Single edits to an antibody Fv against a DUF305 domain-containing protein

The starting design was an antibody Fv modelled against the C-terminal end of a DUF305 domain-containing protein from a Gemmatimonadota bacterium and a neighbouring helix. All structures and binding outcomes here were predicted by computation, and none was measured in a laboratory.

Target: MKRSYSPVLLLSAFAVSLASCGGAARSAADLEALAARNRQGHSPADVRFMANMIPHHAQAVLFAGWAESHEASSSIQIFCARMVVAQRDEIVTMRSWLLERDEPAPPAEYSRMRMPADTDHHAMSGMLTEAQLNELDNARGADFDRLFLKYMITHHEGALAMVDELFSSYGGAQNDFIFKLASDMYADQTTEIEHMQVILDTYEPGW

Starting design: VH: DVQLQESGPGLVKPSQSLSLTCSVTGYSIIDIYTLNWIRQFPGNKLEWMGYIRYEGKTYYNPSLKNRVSITRDTSKNQFFLKLNSVTAEDTARYYCTRIRDHGMYWGQGTLVTVSA VL: DIVMTQSQKFMSTSVGDRVSITCKASQNVFDLLAWYQQKPGQSPKLLIYSASNRHTGVPDRFTGSGSGTDFTLTINNMKSEDLADYFCQQLLSLPLTFGAGTKLELK

In silico complex, binder last:
Amino acid sequence: MKRSYSPVLLLSAFAVSLASCGGAARSAADLEALAARNRQGHSPADVRFMANMIPHHAQAVLFAGWAESHEASSSIQIFCARMVVAQRDEIVTMRSWLLERDEPAPPAEYSRMRMPADTDHHAMSGMLTEAQLNELDNARGADFDRLFLKYMITHHEGALAMVDELFSSYGGAQNDFIFKLASDMYADQTTEIEHMQVILDTYEPGW
Amino acid sequence: DVQLQESGPGLVKPSQSLSLTCSVTGYSIIDIYTLNWIRQFPGNKLEWMGYIRYEGKTYYNPSLKNRVSITRDTSKNQFFLKLNSVTAEDTARYYCTRIRDHGMYWGQGTLVTVSA
Amino acid sequence: DIVMTQSQKFMSTSVGDRVSITCKASQNVFDLLAWYQQKPGQSPKLLIYSASNRHTGVPDRFTGSGSGTDFTLTINNMKSEDLADYFCQQLLSLPLTFGAGTKLELK
């Protein structure tokens, strides 16, 4: 089990992030260069970023996972299925990074019973409150689609803000691996926001 | 039954601005999620020019964003296209459209010719 | 920009034929694809939304299929009123983009 924290796990998760951008098999030299960069030092800002982004992603996996059971349109179900896979892969990457450095790694799955008391932090991060999760969990069909898109856009905007905070923090993202991971996440989340906005714009206003 | 009707000058001189009006009936434009302008060139090519969302935010085709603006007058239930610095390449049939149920609904279109 | 390619500019057909019109997206558009019919002198009319759903009033002989990057509009038992230009459009990403169109003609 402890050997599963090796640079190989980080390289595999990092390769998944890069595969979303290009899809080609990576060379052995590319993998070694990424492993060497990952062995660079890191900062407290890097640890906070990884530790906070894991539950953020886990919440997205939770409510994107409701698409099929909540009668979402085929477009939303397909979109959510791809998002869940990508977000889970990034959670594995971030957890492995923390565990390899003997840092506490938050759980990979989001638990509604462990909701933090500090709702101001969650509001700034774009995470859904328990009330918003209940609202979405009770919605079906087109109502689910509209609420999902609205809430997931805000949720993604929170992730972008967390990346911005990492880049503006003392010592943040000076490691090449972390810089690449956060930059790719920013680009991917930005693209997903744009897509979700266009999809939302194809619905009638429900309010 | 939402109806969209384009109006405006059919002839515009090069270097001037093209201005078109879309009159909407049967539904208030503040309740329509997006209102779009599309143009169709000679030879049938279709180009999305931009849209305005119900809250007033606009989005433009990057190829046109510096020349195009979309505005509205909610009291008249109308929205407008302005295209600056036109050339003969802007000669096209211009349509206003709305998106509903994941597809576009089109006005009748108005031909605009750019010629000296 | 997402490029929508309709490789067949013209298709010769006869009344009663089965006709298939193809559209390829340059990247995954899921099922966020619409088909439009445009007859001479008319504006485009929605036929198919979300790749496979017929718009209200569209005859059963029109069928949309595909997802991702490869899409097909099929007309079974083609009729003379189906002679028109057909366009695909993606609704995933701005700018919204259209195929160049396919014109159905009589043999």

Numbering is sequential along each chain. H: and L: mark the binder's heavy and light chains, and residues without a prefix belong to the target.

The light chain lay across two helices. L:F30 packed on I78, F79 and R82, L:D31 hydrogen bonded to S74 and S75, and L:L32 touched S75 and I199, while CDR-L3 leucines covered H195, V198, I199 and T202. On the heavy side, H:Y33, H:T34, H:Y51 and H:R53 surrounded D201. CDR-H3 held T202 and Y203 and reached E204 in the terminal loop. Each step made an edit to the template, the best design up to that point, and was compared with it.

The first step, H:R53N, replaced a CDR-H2 arginine that packed on D201 and formed a salt bridge with it. The variant outperformed the starting design in silico and became the template. The asparagine still packed on D201, now with a hydrogen bond. A short, neutral donor may suit this crowded aspartate better than a long, flexible cation that must be held in place.

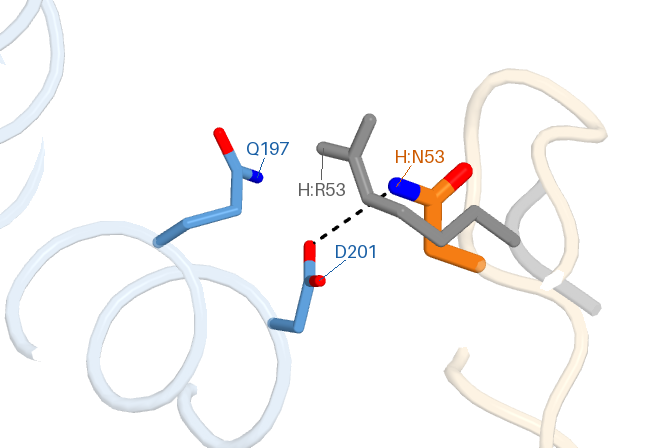
H:R53N near Q197 and D201, with the old side chain gray, the new one orange and target residues blue. In every panel, a dashed line is a polar contact in that particular model; the discussion ignores those that don't recur across predictions.

L:F30L changed the CDR-L1 phenylalanine lying on I78, F79 and R82. By the model, this design was more likely to bind, and the edit was carried forward. Leucine touched the same residues, so the contacts alone did not explain the gain. A smaller aliphatic group may fit this largely hydrophobic helix face more easily than a rigid ring.

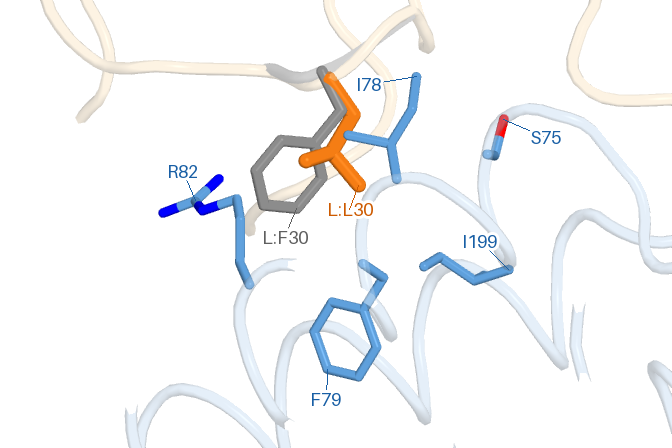
L:F30L beside the target's I78, F79 and R82.

In CDR-H1, H:T34I was tried at a threonine that packed against D201. It underperformed in silico by a large margin and was dropped. Isoleucine still touched D201, but H:Y51 lost its packing there and H:N53 lost both its packing and its hydrogen bond. The larger, nonpolar side chain probably pushed the aspartate away from its other partners.

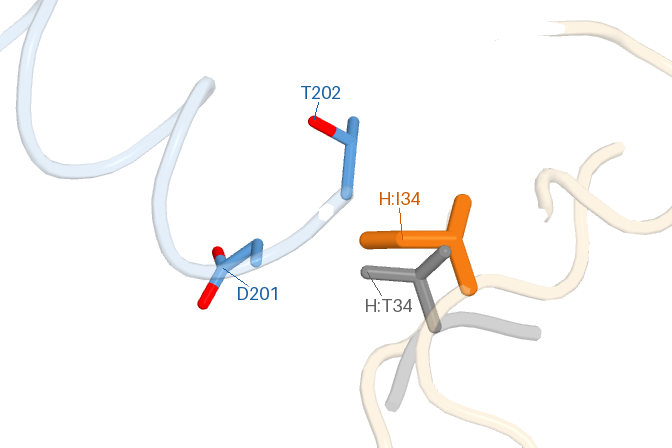
H:T34I with the target's D201 and T202.

H:T34E put glutamate in place of the same threonine against D201. This variant was far less likely to bind, by the model, and the template stood. No reliable pose emerged, so its contacts could not be read. A carboxylate next to D201 would be expected to repel it, but since isoleucine also fared badly, the position probably needs a small side chain, perhaps with a hydroxyl.

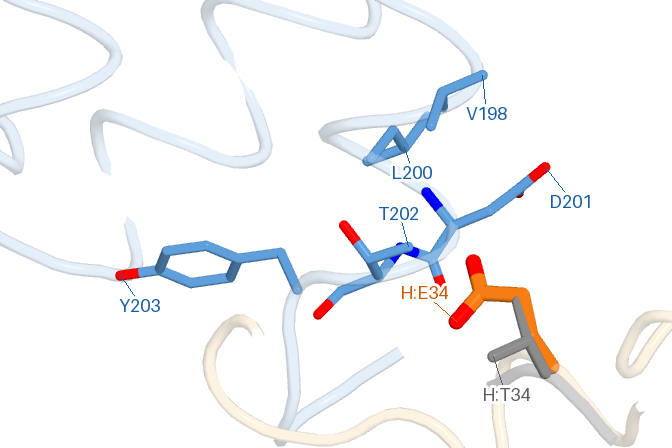
H:T34E, laid onto the earlier design's pose, near the target's D201, T202 and Y203.

The next step, L:L32Q, altered the CDR-L1 leucine that spanned S75 on one helix and I199 on the other. The result underperformed the template in silico and was not kept. Glutamine hydrogen bonded to S75 but left I199, while L:S93 and the backbone of L:L94 gained hydrogen bonds to E194. These polar contacts apparently did not make up for the lost hydrophobic packing between the helices.

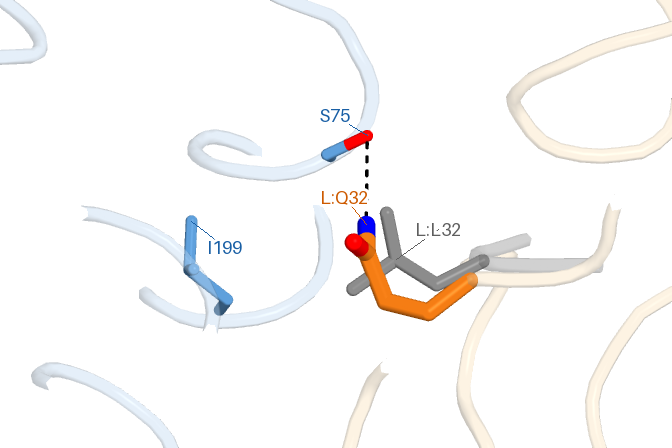
L:L32Q with the target's S75 and I199.

H:Y33M replaced a CDR-H1 tyrosine that, in the current template, rested on E204 and P205. Predicted binding was about the same, so the tyrosine stayed. Methionine made no lasting contact with the target. H:R98 gained packing on W207, and H:H102 lost its hydrogen bond to the T202 backbone. The ring's contact with the terminal loop thus seemed dispensable, or was offset by the rearrangement.

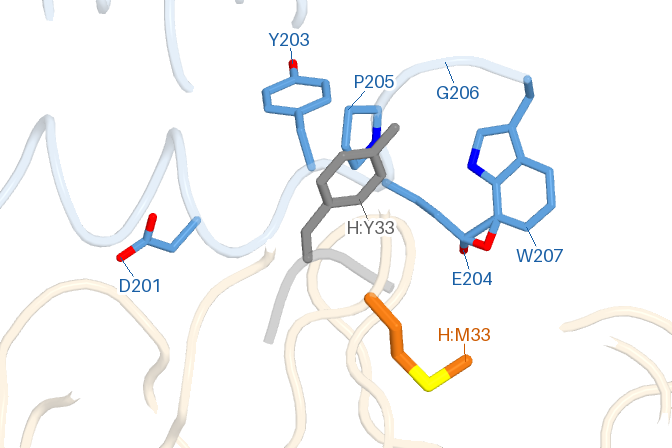
H:Y33M beside the target's E204, P205 and W207.

H:D101K reversed the charge of a CDR-H3 aspartate that only grazed T202 and E204. The model rated the variant much less likely to bind, and it was discarded. Lysine was equally peripheral. H:R100 gained a salt bridge with E204, but H:H102 lost its packing on I199 and its hydrogen bond to the T202 backbone. Another positive charge near H:R98 and H:R100 may have distorted the loop, although these contact changes did not fully account for the size of the drop.

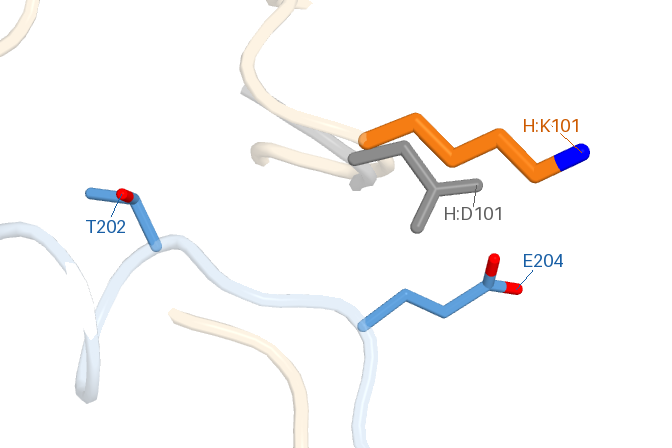
H:D101K with the target's T202 and E204.

L:D31N neutralized the CDR-L1 aspartate that hydrogen bonded to S74 and S75 and packed on both serines and I78. The two designs performed comparably in silico, and the template was retained. Asparagine kept the hydrogen bond to S74 and the packing on S75 and I78. Serine hydroxyls can pair with an amide as well as a carboxylate, which may be why the charge was not needed.

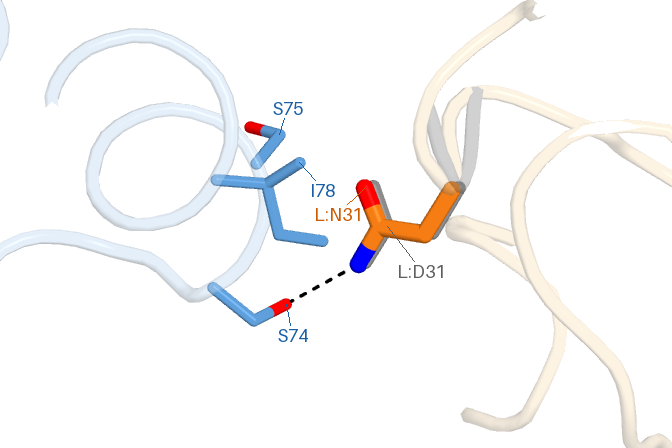
L:D31N against the target's S74, S75 and I78.

H:Y59S removed the ring of a CDR-H2 tyrosine that lightly brushed Q197 and D201. By the model, binding was about as likely as before, and the edit was not adopted. Serine had no consistent target contact. Elsewhere, the H:Y33 backbone bonded to E204 and H:R100 engaged G206, while H:N53 lost its packing on D201. The ring appeared to contribute little.

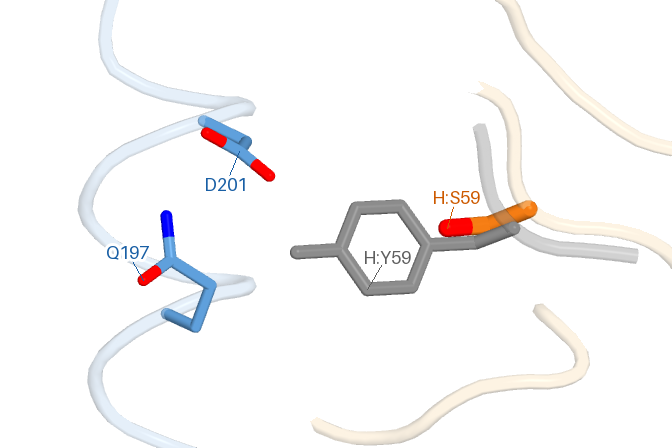
H:Y59S near the target's Q197 and D201.

H:Y59F took only the hydroxyl from that tyrosine at the edge of Q197 and D201. It matched the template in silico without displacing it. Phenylalanine made the same faint contacts, suggesting that the hydroxyl had no important role.

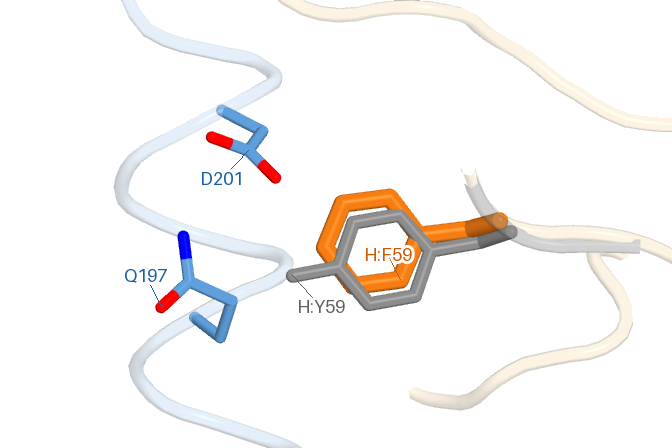
H:Y59F near the target's Q197 and D201.

In CDR-L3, L:L92I swapped a leucine packed on H195 and I199 for its isomer. The prediction hardly moved, and leucine was kept. Isoleucine held H195 but no longer reached I199. The loss may have been tolerated because the side chain remained hydrophobic and other residues also covered I199.

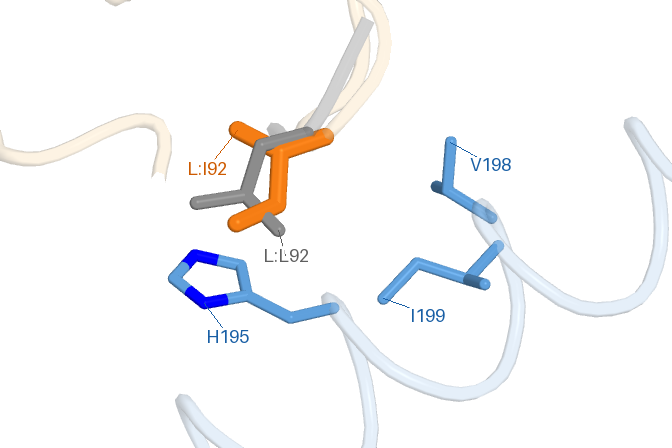
L:L92I with the target's H195, V198 and I199.

H:Y54K placed lysine at a CDR-H2 tyrosine that had only marginal contact with D201. The variant outperformed the template in silico and replaced it. Lysine merely skimmed E204, and the neighbouring H:E55 came close to D201, a pairing of like charges. Direct contacts therefore did not explain the gain. A positive charge near this acidic stretch may have helped at longer range.

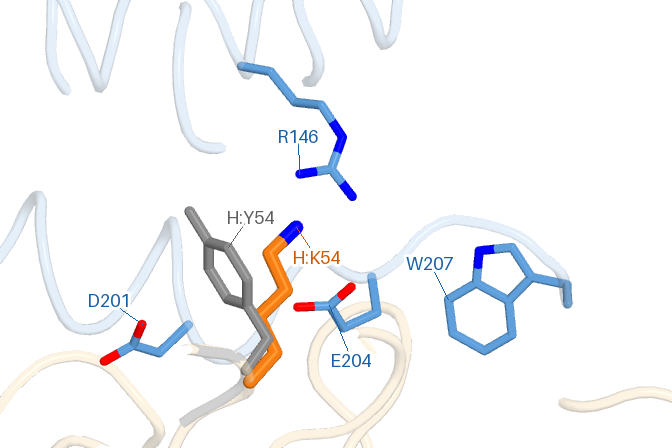
H:Y54K with the target's R146, D201, E204 and W207.

On the new template, H:Y59R put a positive charge at the tyrosine bordering Q197 and D201. The design was neither more nor less likely to bind, by the model, and was set aside. Arginine only brushed Q197 and formed no salt bridge with D201. Together with serine and phenylalanine, it suggested a position too peripheral for its chemistry to matter much.

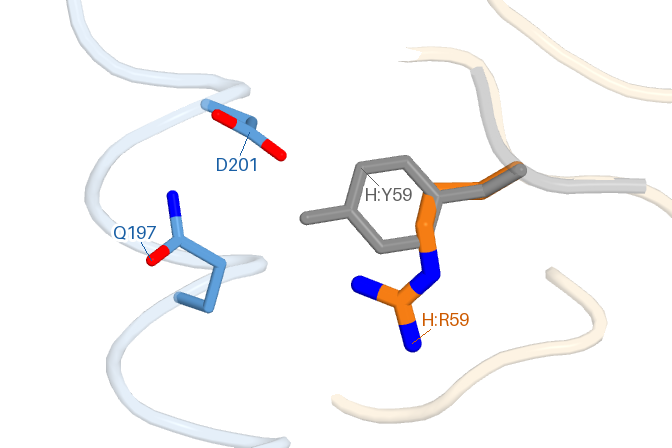
H:Y59R near the target's Q197 and D201.

H:I99T changed a CDR-H3 isoleucine that packed on T202. Performance in silico was essentially unchanged, as was the template. Threonine packed on T202 too. Both side chains are beta-branched, and that shared shape may have been enough for this contact.

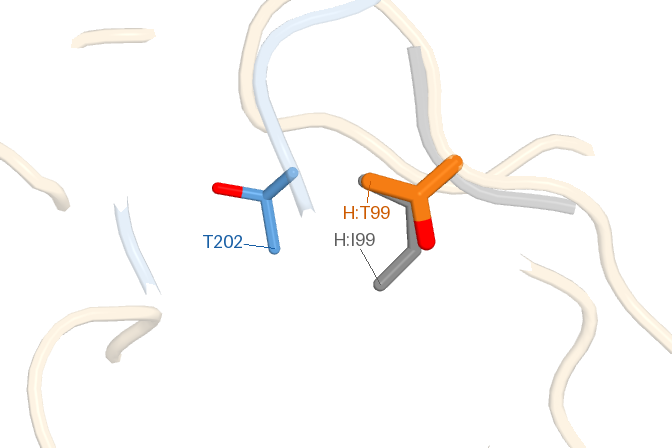
H:I99T against the target's T202.

H:Y105H edited a tyrosine at the end of CDR-H3 that had no persistent contact with the target. The variant came out level with the template in silico and was not carried forward. Histidine also stayed clear of the target, consistent with a position outside the interface.

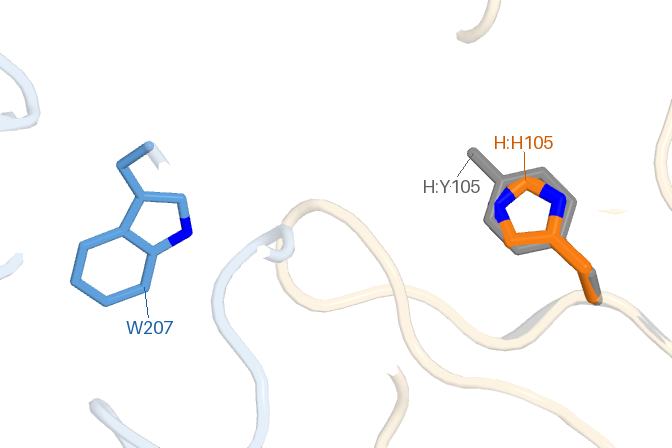
H:Y105H with the target's W207.

H:D101N removed the charge of the CDR-H3 aspartate, which in this template lay at the fringe of T202, Y203 and E204. The model found binding about equally likely, so aspartate remained. The asparagine's backbone hydrogen bonded to that of T202. The negative charge thus appeared unnecessary, implying that the earlier lysine was penalized for its positive charge or its length.

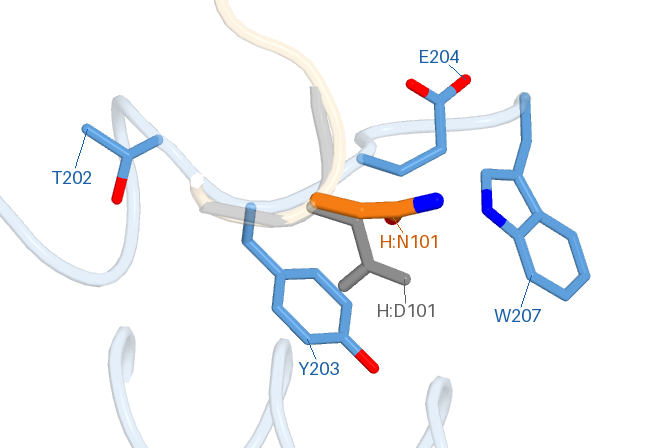
H:D101N near the target's T202, Y203 and E204.

H:D101E lengthened the same aspartate, loosely touching T202, Y203 and E204, while keeping its charge. It was on a par with the template in silico and was not taken up. Glutamate made backbone hydrogen bonds with T202 and E204, packed on P205 and W207, and hydrogen bonded to W207. H:Y33 gained contacts with D201, Y203 and E204, but H:T34 lost a hydrogen bond to the D201 backbone. That loss, or the cost of ordering the target's tail, may have cancelled the additions. Tolerance of this longer residue pointed to charge as the likelier problem with lysine.

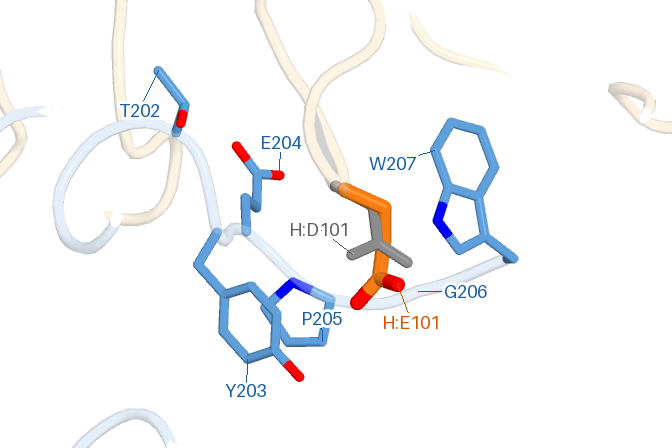
H:D101E beside the target's T202, E204, P205 and W207.

The best design overall was H:R53N + L:F30L + H:Y54K. It far outperformed the starting design in silico, and its interface was predicted with confidence.

Final design: VH: DVQLQESGPGLVKPSQSLSLTCSVTGYSIIDIYTLNWIRQFPGNKLEWMGYINKEGKTYYNPSLKNRVSITRDTSKNQFFLKLNSVTAEDTARYYCTRIRDHGMYWGQGTLVTVSA VL: DIVMTQSQKFMSTSVGDRVSITCKASQNVLDLLAWYQQKPGQSPKLLIYSASNRHTGVPDRFTGSGSGTDFTLTINNMKSEDLADYFCQQLLSLPLTFGAGTKLELK

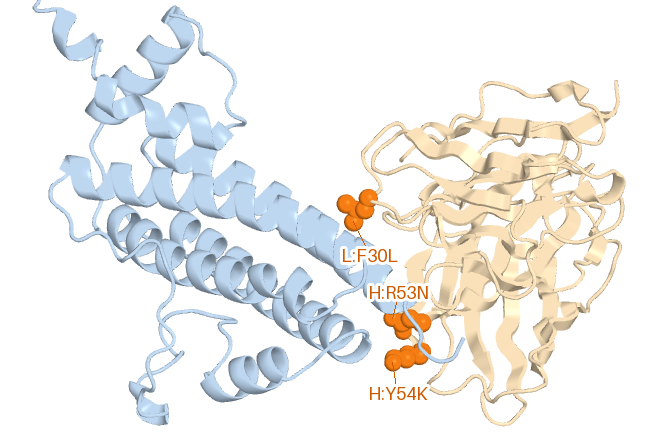
The whole final complex, with the target pale blue, the binder pale orange and side chains that differ from the start as orange spheres.

The predictions favor a binder that surrounds D201 with well-fitting polar groups: a small threonine at H:34 bonding to its backbone, with H:Y51 and a short amide at H:53 also hydrogen bonding to it. H:H102, which was never edited, held T202 by hydrogen bonds and packed on I199 and Y203, supported by a beta-branched residue at H:99. On the light chain, the model favors leucine at L:30 for I78 and F79, leucine at L:32 for I199, and hydrophobic side chains at L:92 and L:94 for H195 and V198. Either aspartate or asparagine at L:31 served the serines. At the rim, lysine was preferred to tyrosine at H:54, while H:33, H:59 and H:105 were indifferent to the edits tried.

The predictions argue against a larger or acidic residue at H:34, lysine at H:101, and trading the hydrophobic contact at L:32 for a polar one. Added salt bridges or contacts with the terminal loop did not by themselves improve predicted binding, so the model favors preserving the fit around D201, T202 and I199 over reaching for more.